# Side-chain replacements in a minibinder against a response regulatory domain

The target is a response regulatory domain-containing protein from Alphaproteobacteria: MNGANLPPRLLVVEDEPLVRDLIVVELEDAGYDVLEAEDGPTALRLLAEHGDIALLFTDIRLPGGLTGWDIAEKARAIRPGLPVIYTTGYSSDDLRLVAGAHFLKKPYRPAVVIEAIGRFGLLGAA

The starting binder has 66 residues: HLSRRERRRAMAREELIEALEEFREIIKKKGSPDILEELEEFLASPDLDPERYERLRKKVEELEAQ

The two are predicted to dock like this:
């Protein structure tokens, strides 16, 4: 399978529907392929179903008992070294590092998110 | 004929406008001219920035709780 020319596939985990739709619009406009999840169980199902997810973008705090930390840990069990960008509205006291992870404090600009994704070498299709 | 991306953007724009219109009523009732100006500038732009939305939503929530 020659998938080298396909846009990078991102998984976005965000529980608020409007915020999720807005983030997805910006990432698609930047040329990424986006899968979306509103909670941890959905995110984990998508990670298991789609081996080509190149980056996880997740809120740390999510309803339903699983955090972005939990999702990233389980994702790394499937895909060691998967890039992760966490979003948080909280101080550094909540931060926990996963190798190759980056943190964006809310509120964040879409351009900052896109720049962070690009630093992993993941460039959107034109 | 709109692409899938163009349809998603249009739907997100409609959702944003509806949310901002609800915020406007709260802001006018509470009498916060600075927050109202921020909202009207957002509505007047084609911008779909989620950070801008979240920041405004938090200001409105704080205002309503007073």
């Amino acid at each position: 399978m020659n998938g080298a020319n396909l846009p990078p596939r991102l998984l976005v985990v965000e529980d608020e529907p409007l915020v999720r739709d807005l983030i997805v619009v910006e990432l698609e406009d930047a040329g990424y392929d986006v899968l979306e999840a509103e909670d941890g169980p959905t995110a984990l199902r998508l990670l298991a179903e789609h081996g080509d997810i190149a980056l996880l973008f997740t809120d740390i705090r999510l309803p339903g008992g699983l955090t972005g930390w939990d999702i990233a840990e389980k994702a790394r069990a499937i895909r060691p070294g998967l890039p992760v960008i966490y979003t948080t509205g909280y101080s550094s006291d909540d931060l926990r590092l996963v190798a190759g992870a980056h943190f964006l404090k809310k509120p964040y600009r879409p351009a900052v998110v896109i720049e962070a994704i690009g630093r992993f070498g993941l460039l959107g299709a034109a | 004929h709109l692409s899938r991306r163009e349809r998603r953007r249009a739907m997100a724009r409609e959702e944003l406008i509806e949310a901002l219109e609800e915020f406007r009523e709260i802001i006018k009732k509470k009498g916060s001219p600075d927050i109202l100006e921020e909202l009207e500038e957002f509505l007047a732009s084609p911008d779909l920035d989620p950070e801008r939305y979240e920041r405004l939503r938090k200001k409105v929530e704080e205002l309503e709780a007073q």

The site centers on a target helix carrying the hydrophobic L18, V19, L22, I23, V24 and V25 among the acidic D21, E26, E28 and D29. The target's E16, E36 and the stretch from K106 to P110 lie nearby. The binder meets this surface with helix 1, helix 3 and the loop leading into helix 3.

All structures and binding effects here are computed rather than measured, so they may be mistaken. Each variant is made from, and compared with, the working design, meaning the best one so far.

## Y53W

Y53W, in binder helix 3, is predicted to bind worse. The tyrosine rests against the target's L18, V19 and L22, whereas the tryptophan variant cannot be placed reliably. The larger ring may fit this patch poorly. Y53 stays.

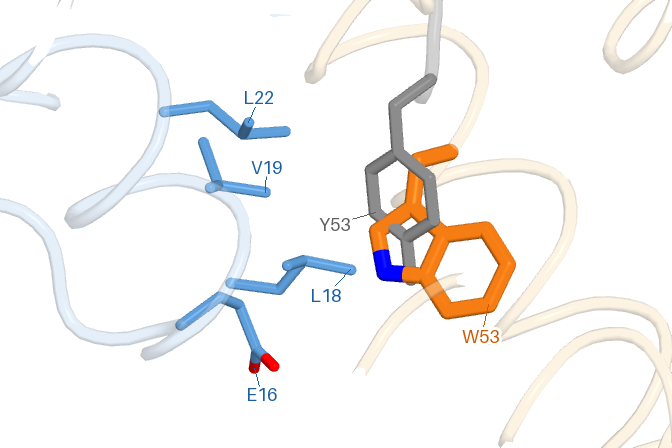
Y53W beside target E16, L18, V19 and L22, with the old side chain gray, the new one orange and target residues blue. Here and below, any dashes link polar atoms that lie close in one sampled model; some don't hold up in repeat predictions, and the text doesn't count them.

## R5L, P33A and P50S

Together, R5L, P33A and P50S leave predicted binding about the same. In helix 1, L5 lies against target E28, which arginine only grazes. Position 33, in helix 2, makes no lasting contact. In helix 3, S50 keeps proline's contact with target L22 but loses I23 and P110. The effects may be small or may cancel, and none of the replacements is kept.

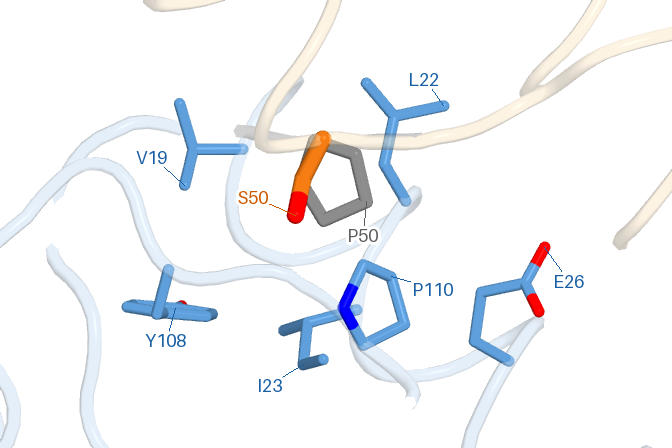
P50S with target L22, I23, E26 and P110.

## R9A, E51P and R57Y

Combining R9A, E51P and R57Y is predicted to destabilize the complex. Beforehand, binder R9 and R57 form salt bridges with target D29 and E16, respectively, and binder E51 lies along target P107, Y108 and R109. The variant has no dependable placement and is dropped. Lost charge pairs or a proline disturbing helix 3 could each be responsible.

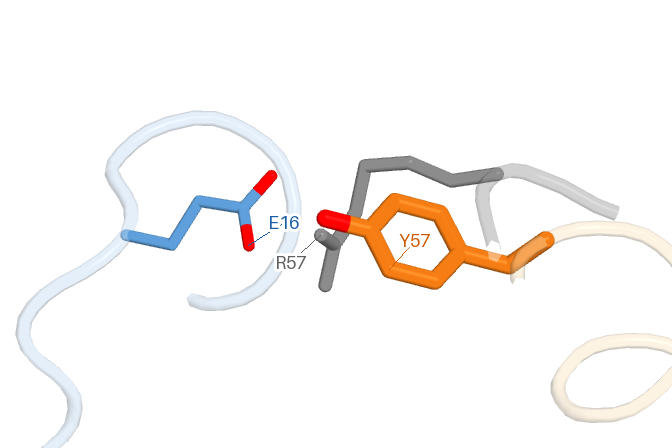
R57Y near target E16, with the variant laid onto the earlier design's pose.

## E51W

E51W, in helix 3, is predicted to stabilize the complex. Like glutamate, tryptophan touches target P107 and Y108, but it trades R109 for V19, I23 and K106 and hydrogen-bonds to the Y108 backbone. Covering this largely nonpolar surface probably explains the gain, even though binder Y53 loses touch with target L22. This variant becomes the working design.

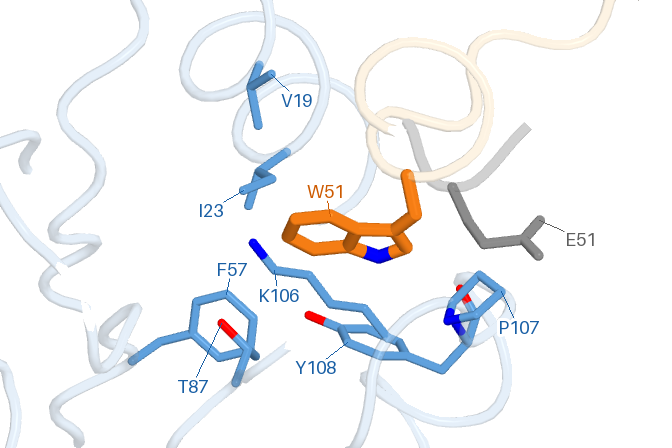
E51W among target V19, I23, K106, P107 and Y108.

## R8D and L48F

With R8D and L48F, the design is predicted to bind far worse. In helix 1, R8 lies across target V24 and V25 and forms salt bridges with E28 and E36, while the binder's loop residue L48 touches target L22. No credible bound arrangement emerges afterward. Aspartate facing those acids is a likely cause, though phenylalanine's bulk could contribute. Both are discarded.

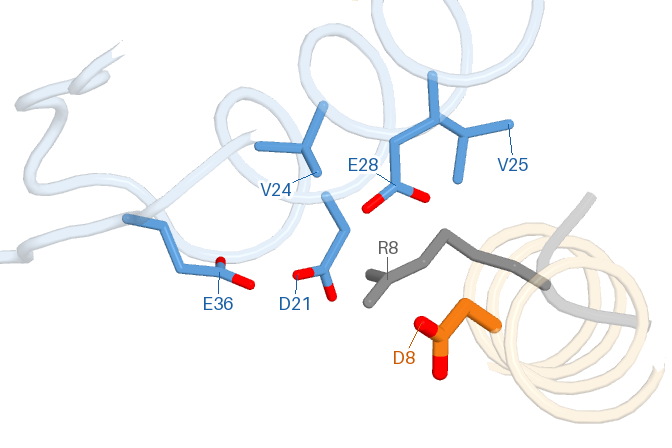
R8D with target V24, V25, E28 and E36.

## W51L

The W51L variant is predicted to bind worse. Tryptophan spans from target V19 and I23 to the loop around Y108, but where the leucine variant sits is uncertain. Leucine is shorter and its side chain cannot donate a hydrogen bond, suggesting that hydrophobicity alone is insufficient here. W51 remains.

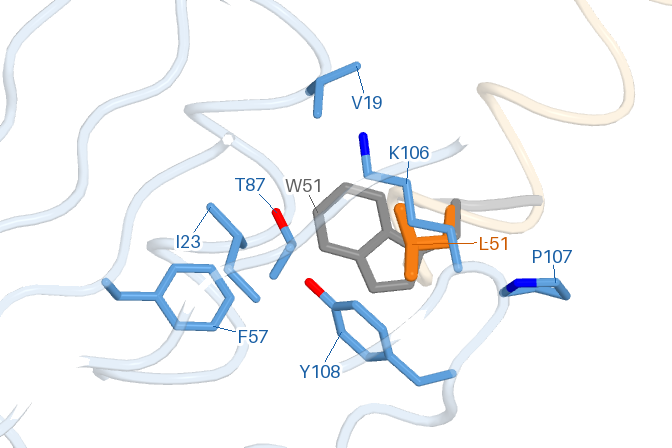
W51L beside target V19, I23, P107 and Y108.

## E15K and E61R

The pair E15K and E61R is predicted to stabilize the complex. In helix 1, a glutamate close to the similarly charged target D21 gives way to a lysine that forms a salt bridge with it. Binder Y53 regains target L22 but loses a hydrogen bond to E16. Position 61, in helix 3, has no persistent contact, so E15K is the likelier contributor, although it is not tested alone. Both are carried forward.

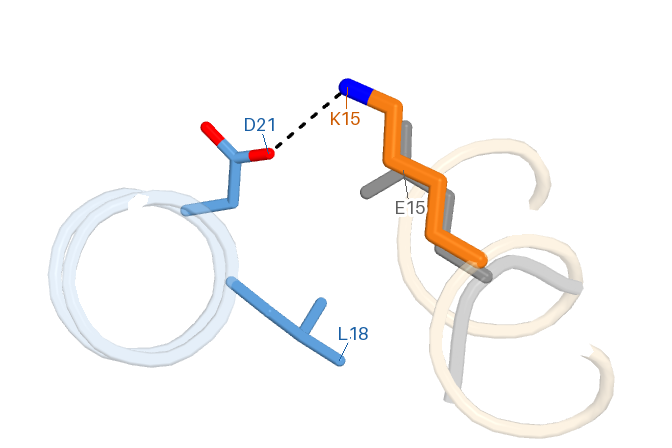
E15K next to target L18 and D21.

## K15W

K15W is predicted to destabilize the complex greatly. Tryptophan settles against target P17, L18 and D21, but the salt bridge to D21 disappears, and binder Y53 again loses target L22. Added packing seems a poor substitute for a complementary charge here, and K15 is retained.

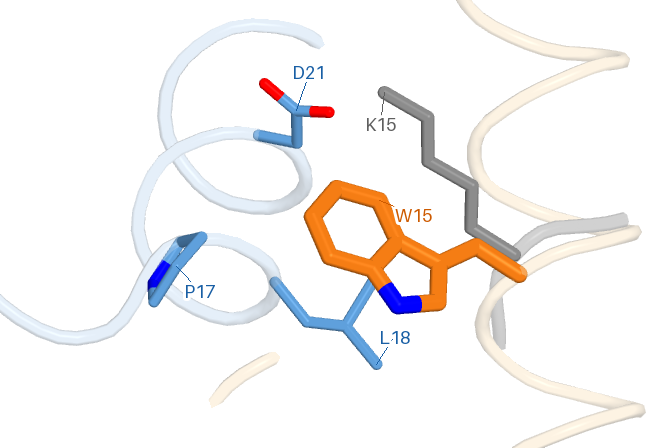
K15W with target P17, L18 and D21.

## Y53R

With Y53R, the design is predicted to bind far worse. Tyrosine covers the target's L18, V19 and L22, and the arginine variant yields no trustworthy placement. Pressing a charged group against these nonpolar side chains would plausibly be costly. The working design is unchanged.

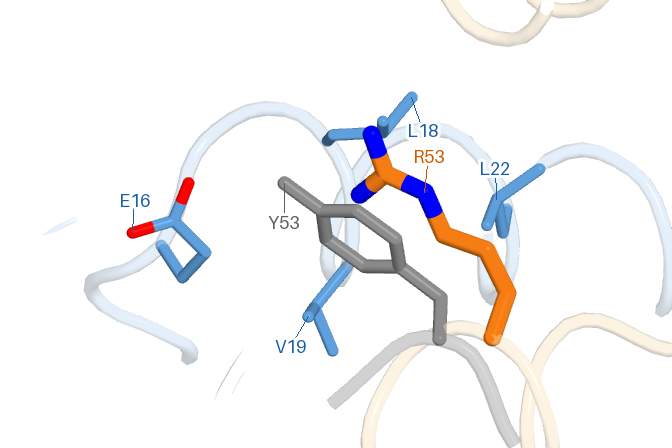
Y53R near target E16, L18, V19 and L22, with the variant overlaid on the earlier design's pose.

## Y53G

Y53G is predicted to destabilize the complex. Glycine gives up the packing on target L18, V19 and L22 and only brushes E16. The binder shifts: its R8 exchanges a salt bridge with target E28 for one with D21, and its R5 takes over target D29 from binder R9. Tyrosine, which is kept, apparently helps hold the binder in register.

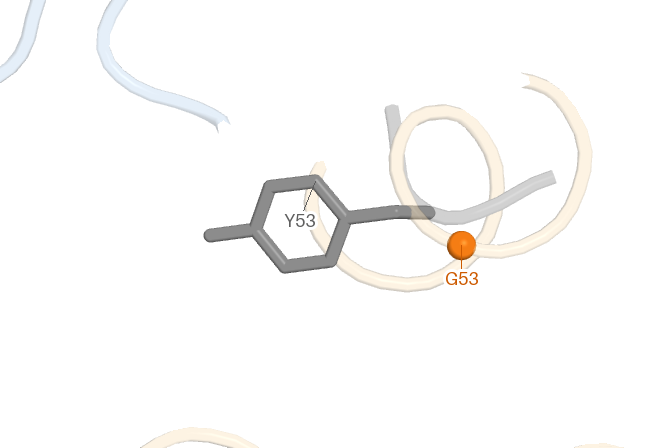
Y53G, with the old binder laid onto the new pose and no target residue close enough to draw.

## R55W

Predicted binding is essentially unchanged by R55W. This helix 3 arginine only skims target P107, and tryptophan finds no consistent partner. A large ring presumably offers little when it does not reach the target, and the replacement is not adopted.

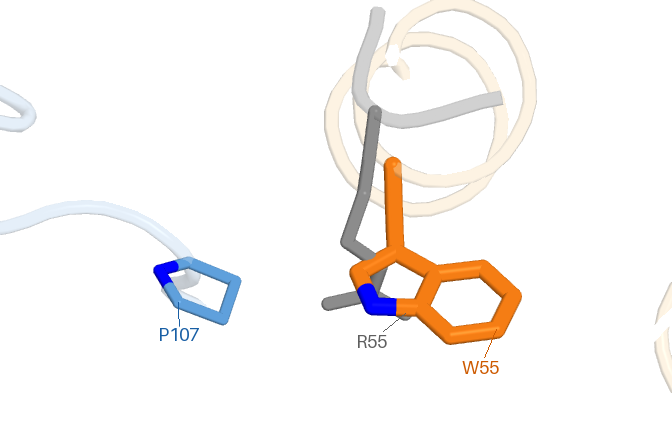
R55W near target P107.

## P50S

On its own, P50S is predicted to stabilize the complex. Serine keeps proline's contact with target L22, loses I23, and hydrogen-bonds to E26 through both side chain and backbone. Proline has neither a hydroxyl nor a backbone NH to donate, which may explain the gain. These bonds are absent from the earlier variant containing S50, so the surrounding sequence seems to matter. S50 joins the working design.

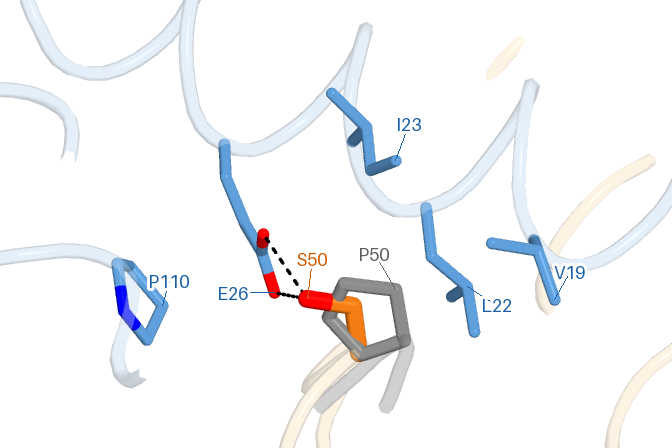
P50S beside target V19, L22, I23 and E26.

## D49N

D49N makes little difference to predicted binding. The binder's loop aspartate now sits near the negative charge of target E26, while asparagine only lightly touches target L22 and E26. Any repulsion relieved is probably weak, and D49 stays.

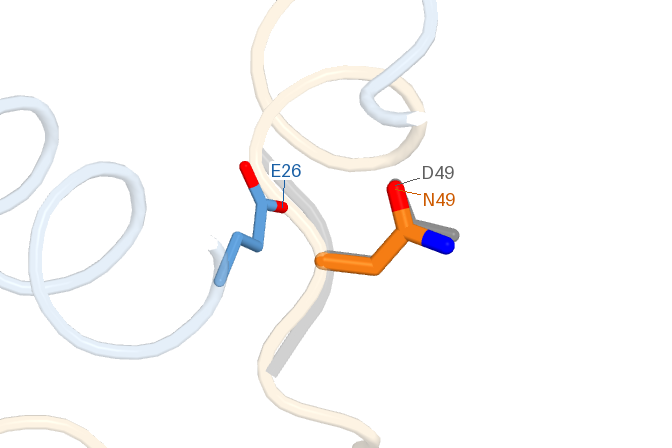
D49N next to target E26.

## S50D and R57V

The variant carrying S50D and R57V is predicted to bind worse. D50 retains the backbone hydrogen bond to target E26 but replaces serine's side-chain bond with a nearby negative charge. V57 loses arginine's salt bridge to target E16. Either change could account for the result, and neither is kept.

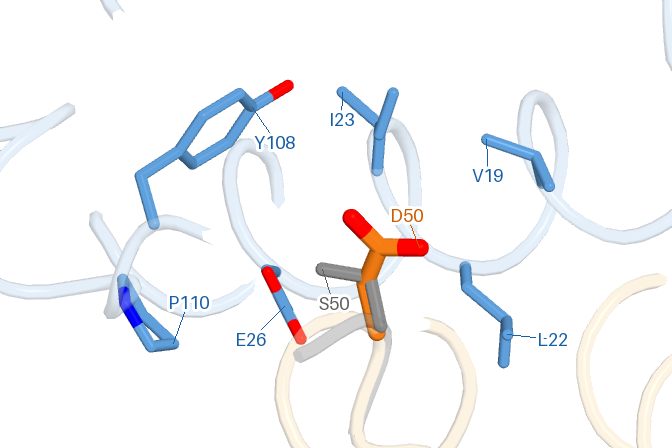
S50D with target L22, I23 and E26.

## W51E, E54M and K58Q

Making W51E, E54M and K58Q together, all in helix 3, gives a design predicted to bind better. By this stage W51 touches only target P107, Y108 and R109, and glutamate keeps Y108 and R109. Where binder E54 meets only target V19, methionine also reaches K106, P107 and Y108. Position 58 has no regular partner either way. Flexible, nonpolar M54 may be taking over tryptophan's earlier role, but no variant isolates it. All three enter the working design.

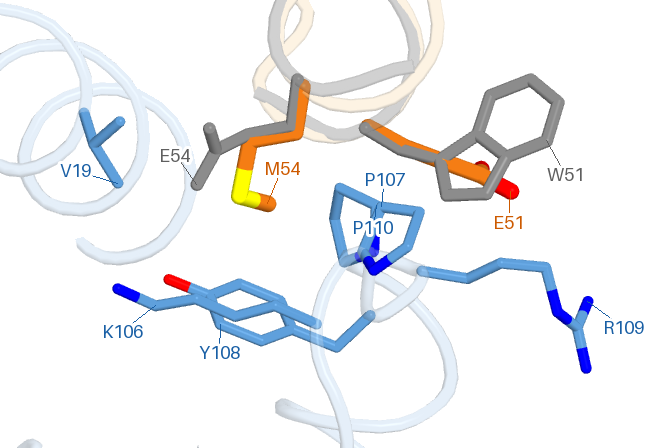
W51E and E54M with target V19, K106, P107, Y108 and R109.

## R9K

R9K leaves the predicted stability of the complex much as it is. Lysine reproduces arginine's packing against target V25 and its salt bridge with D29, so either long, positive side chain appears to serve. The working design keeps R9.

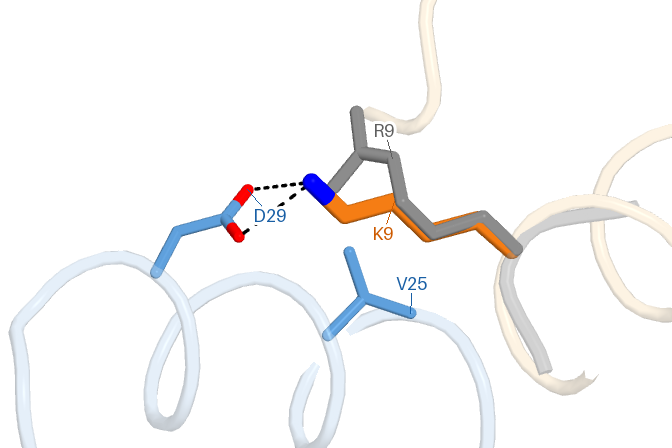
R9K beside target V25 and D29.

## R57E

The charge reversal R57E is predicted to bind about equally well. A salt bridge with target E16 becomes a pairing of like charges, so the contacts do not explain the outcome. The result hints that S50D is the costlier partner in its pairing with R57V. R57 remains.

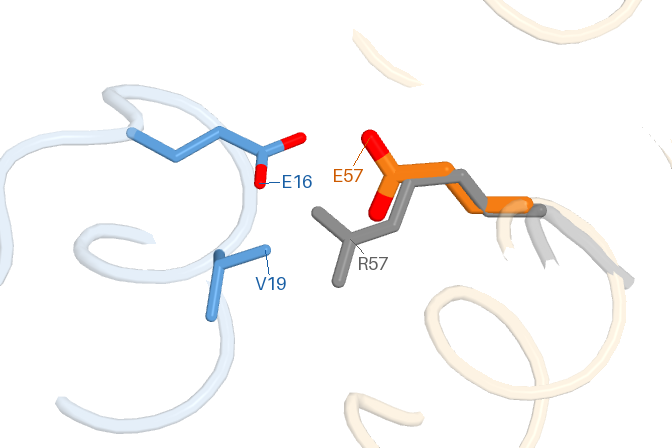
R57E near target E16 and V19.

## R5L, E22R and K28I

In helix 1, R5L, E22R and K28I are together predicted to destabilize the complex. L5 still lies against target E28 but loses arginine's hydrogen bond to that residue's backbone. Binder positions 22 and 28 make no sustained target contact before or after. The lost bond is a plausible cause, though effects on the binder's own helix cannot be excluded. The variant is set aside.

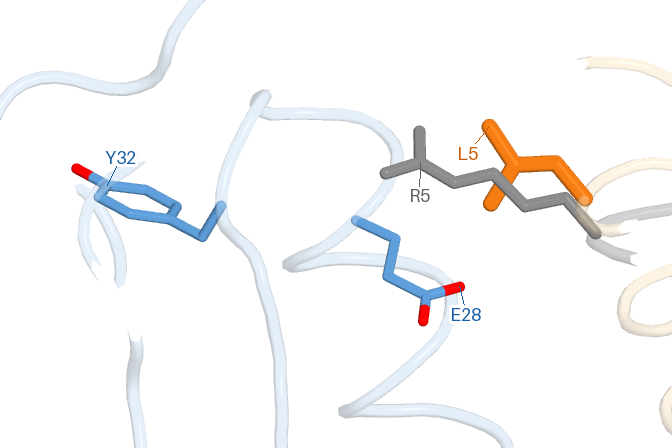
R5L with target E28 and Y32.

## The resulting design

The best design overall carries E15K, P50S, E54M, K58Q and E61R, with position 51 back at its original glutamate. It is predicted to bind far better than the starting binder, and its interface is modelled with confidence.

Its sequence is: HLSRRERRRAMAREKLIEALEEFREIIKKKGSPDILEELEEFLASPDLDSERYMRLRQKVRELEAQ

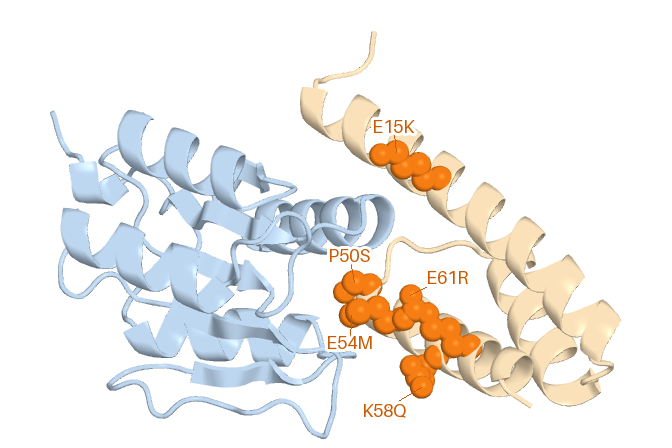
The whole final complex, with the target pale blue, the binder pale orange and side chains that differ from the start as orange spheres.

## What this target wants from a binder

Along binder helix 1, the predictions favor long, positive side chains facing the target's acids: R8 toward E28 and E36, arginine or lysine at 9 toward D29, and K15 toward D21. Binder R5 may help by bonding to the backbone of target E28.

Along helix 3, they favor tyrosine at 53 on target L18, V19 and L22, and a small hydrogen-bond donor, serine, at 50 beside target E26. They also appear to favor a nonpolar side chain reaching from target V19 to the K106–Y108 loop, supplied by binder W51 or, in the final design, M54. Binder positions 49, 55 and 57 tolerate the single replacements tried.

The predictions argue against tryptophan, arginine or glycine at binder position 53, tryptophan at 15, and leucine in place of W51 while that ring spans the site. Aspartate at 8 or 50 also looks best avoided, although each appears only alongside another replacement.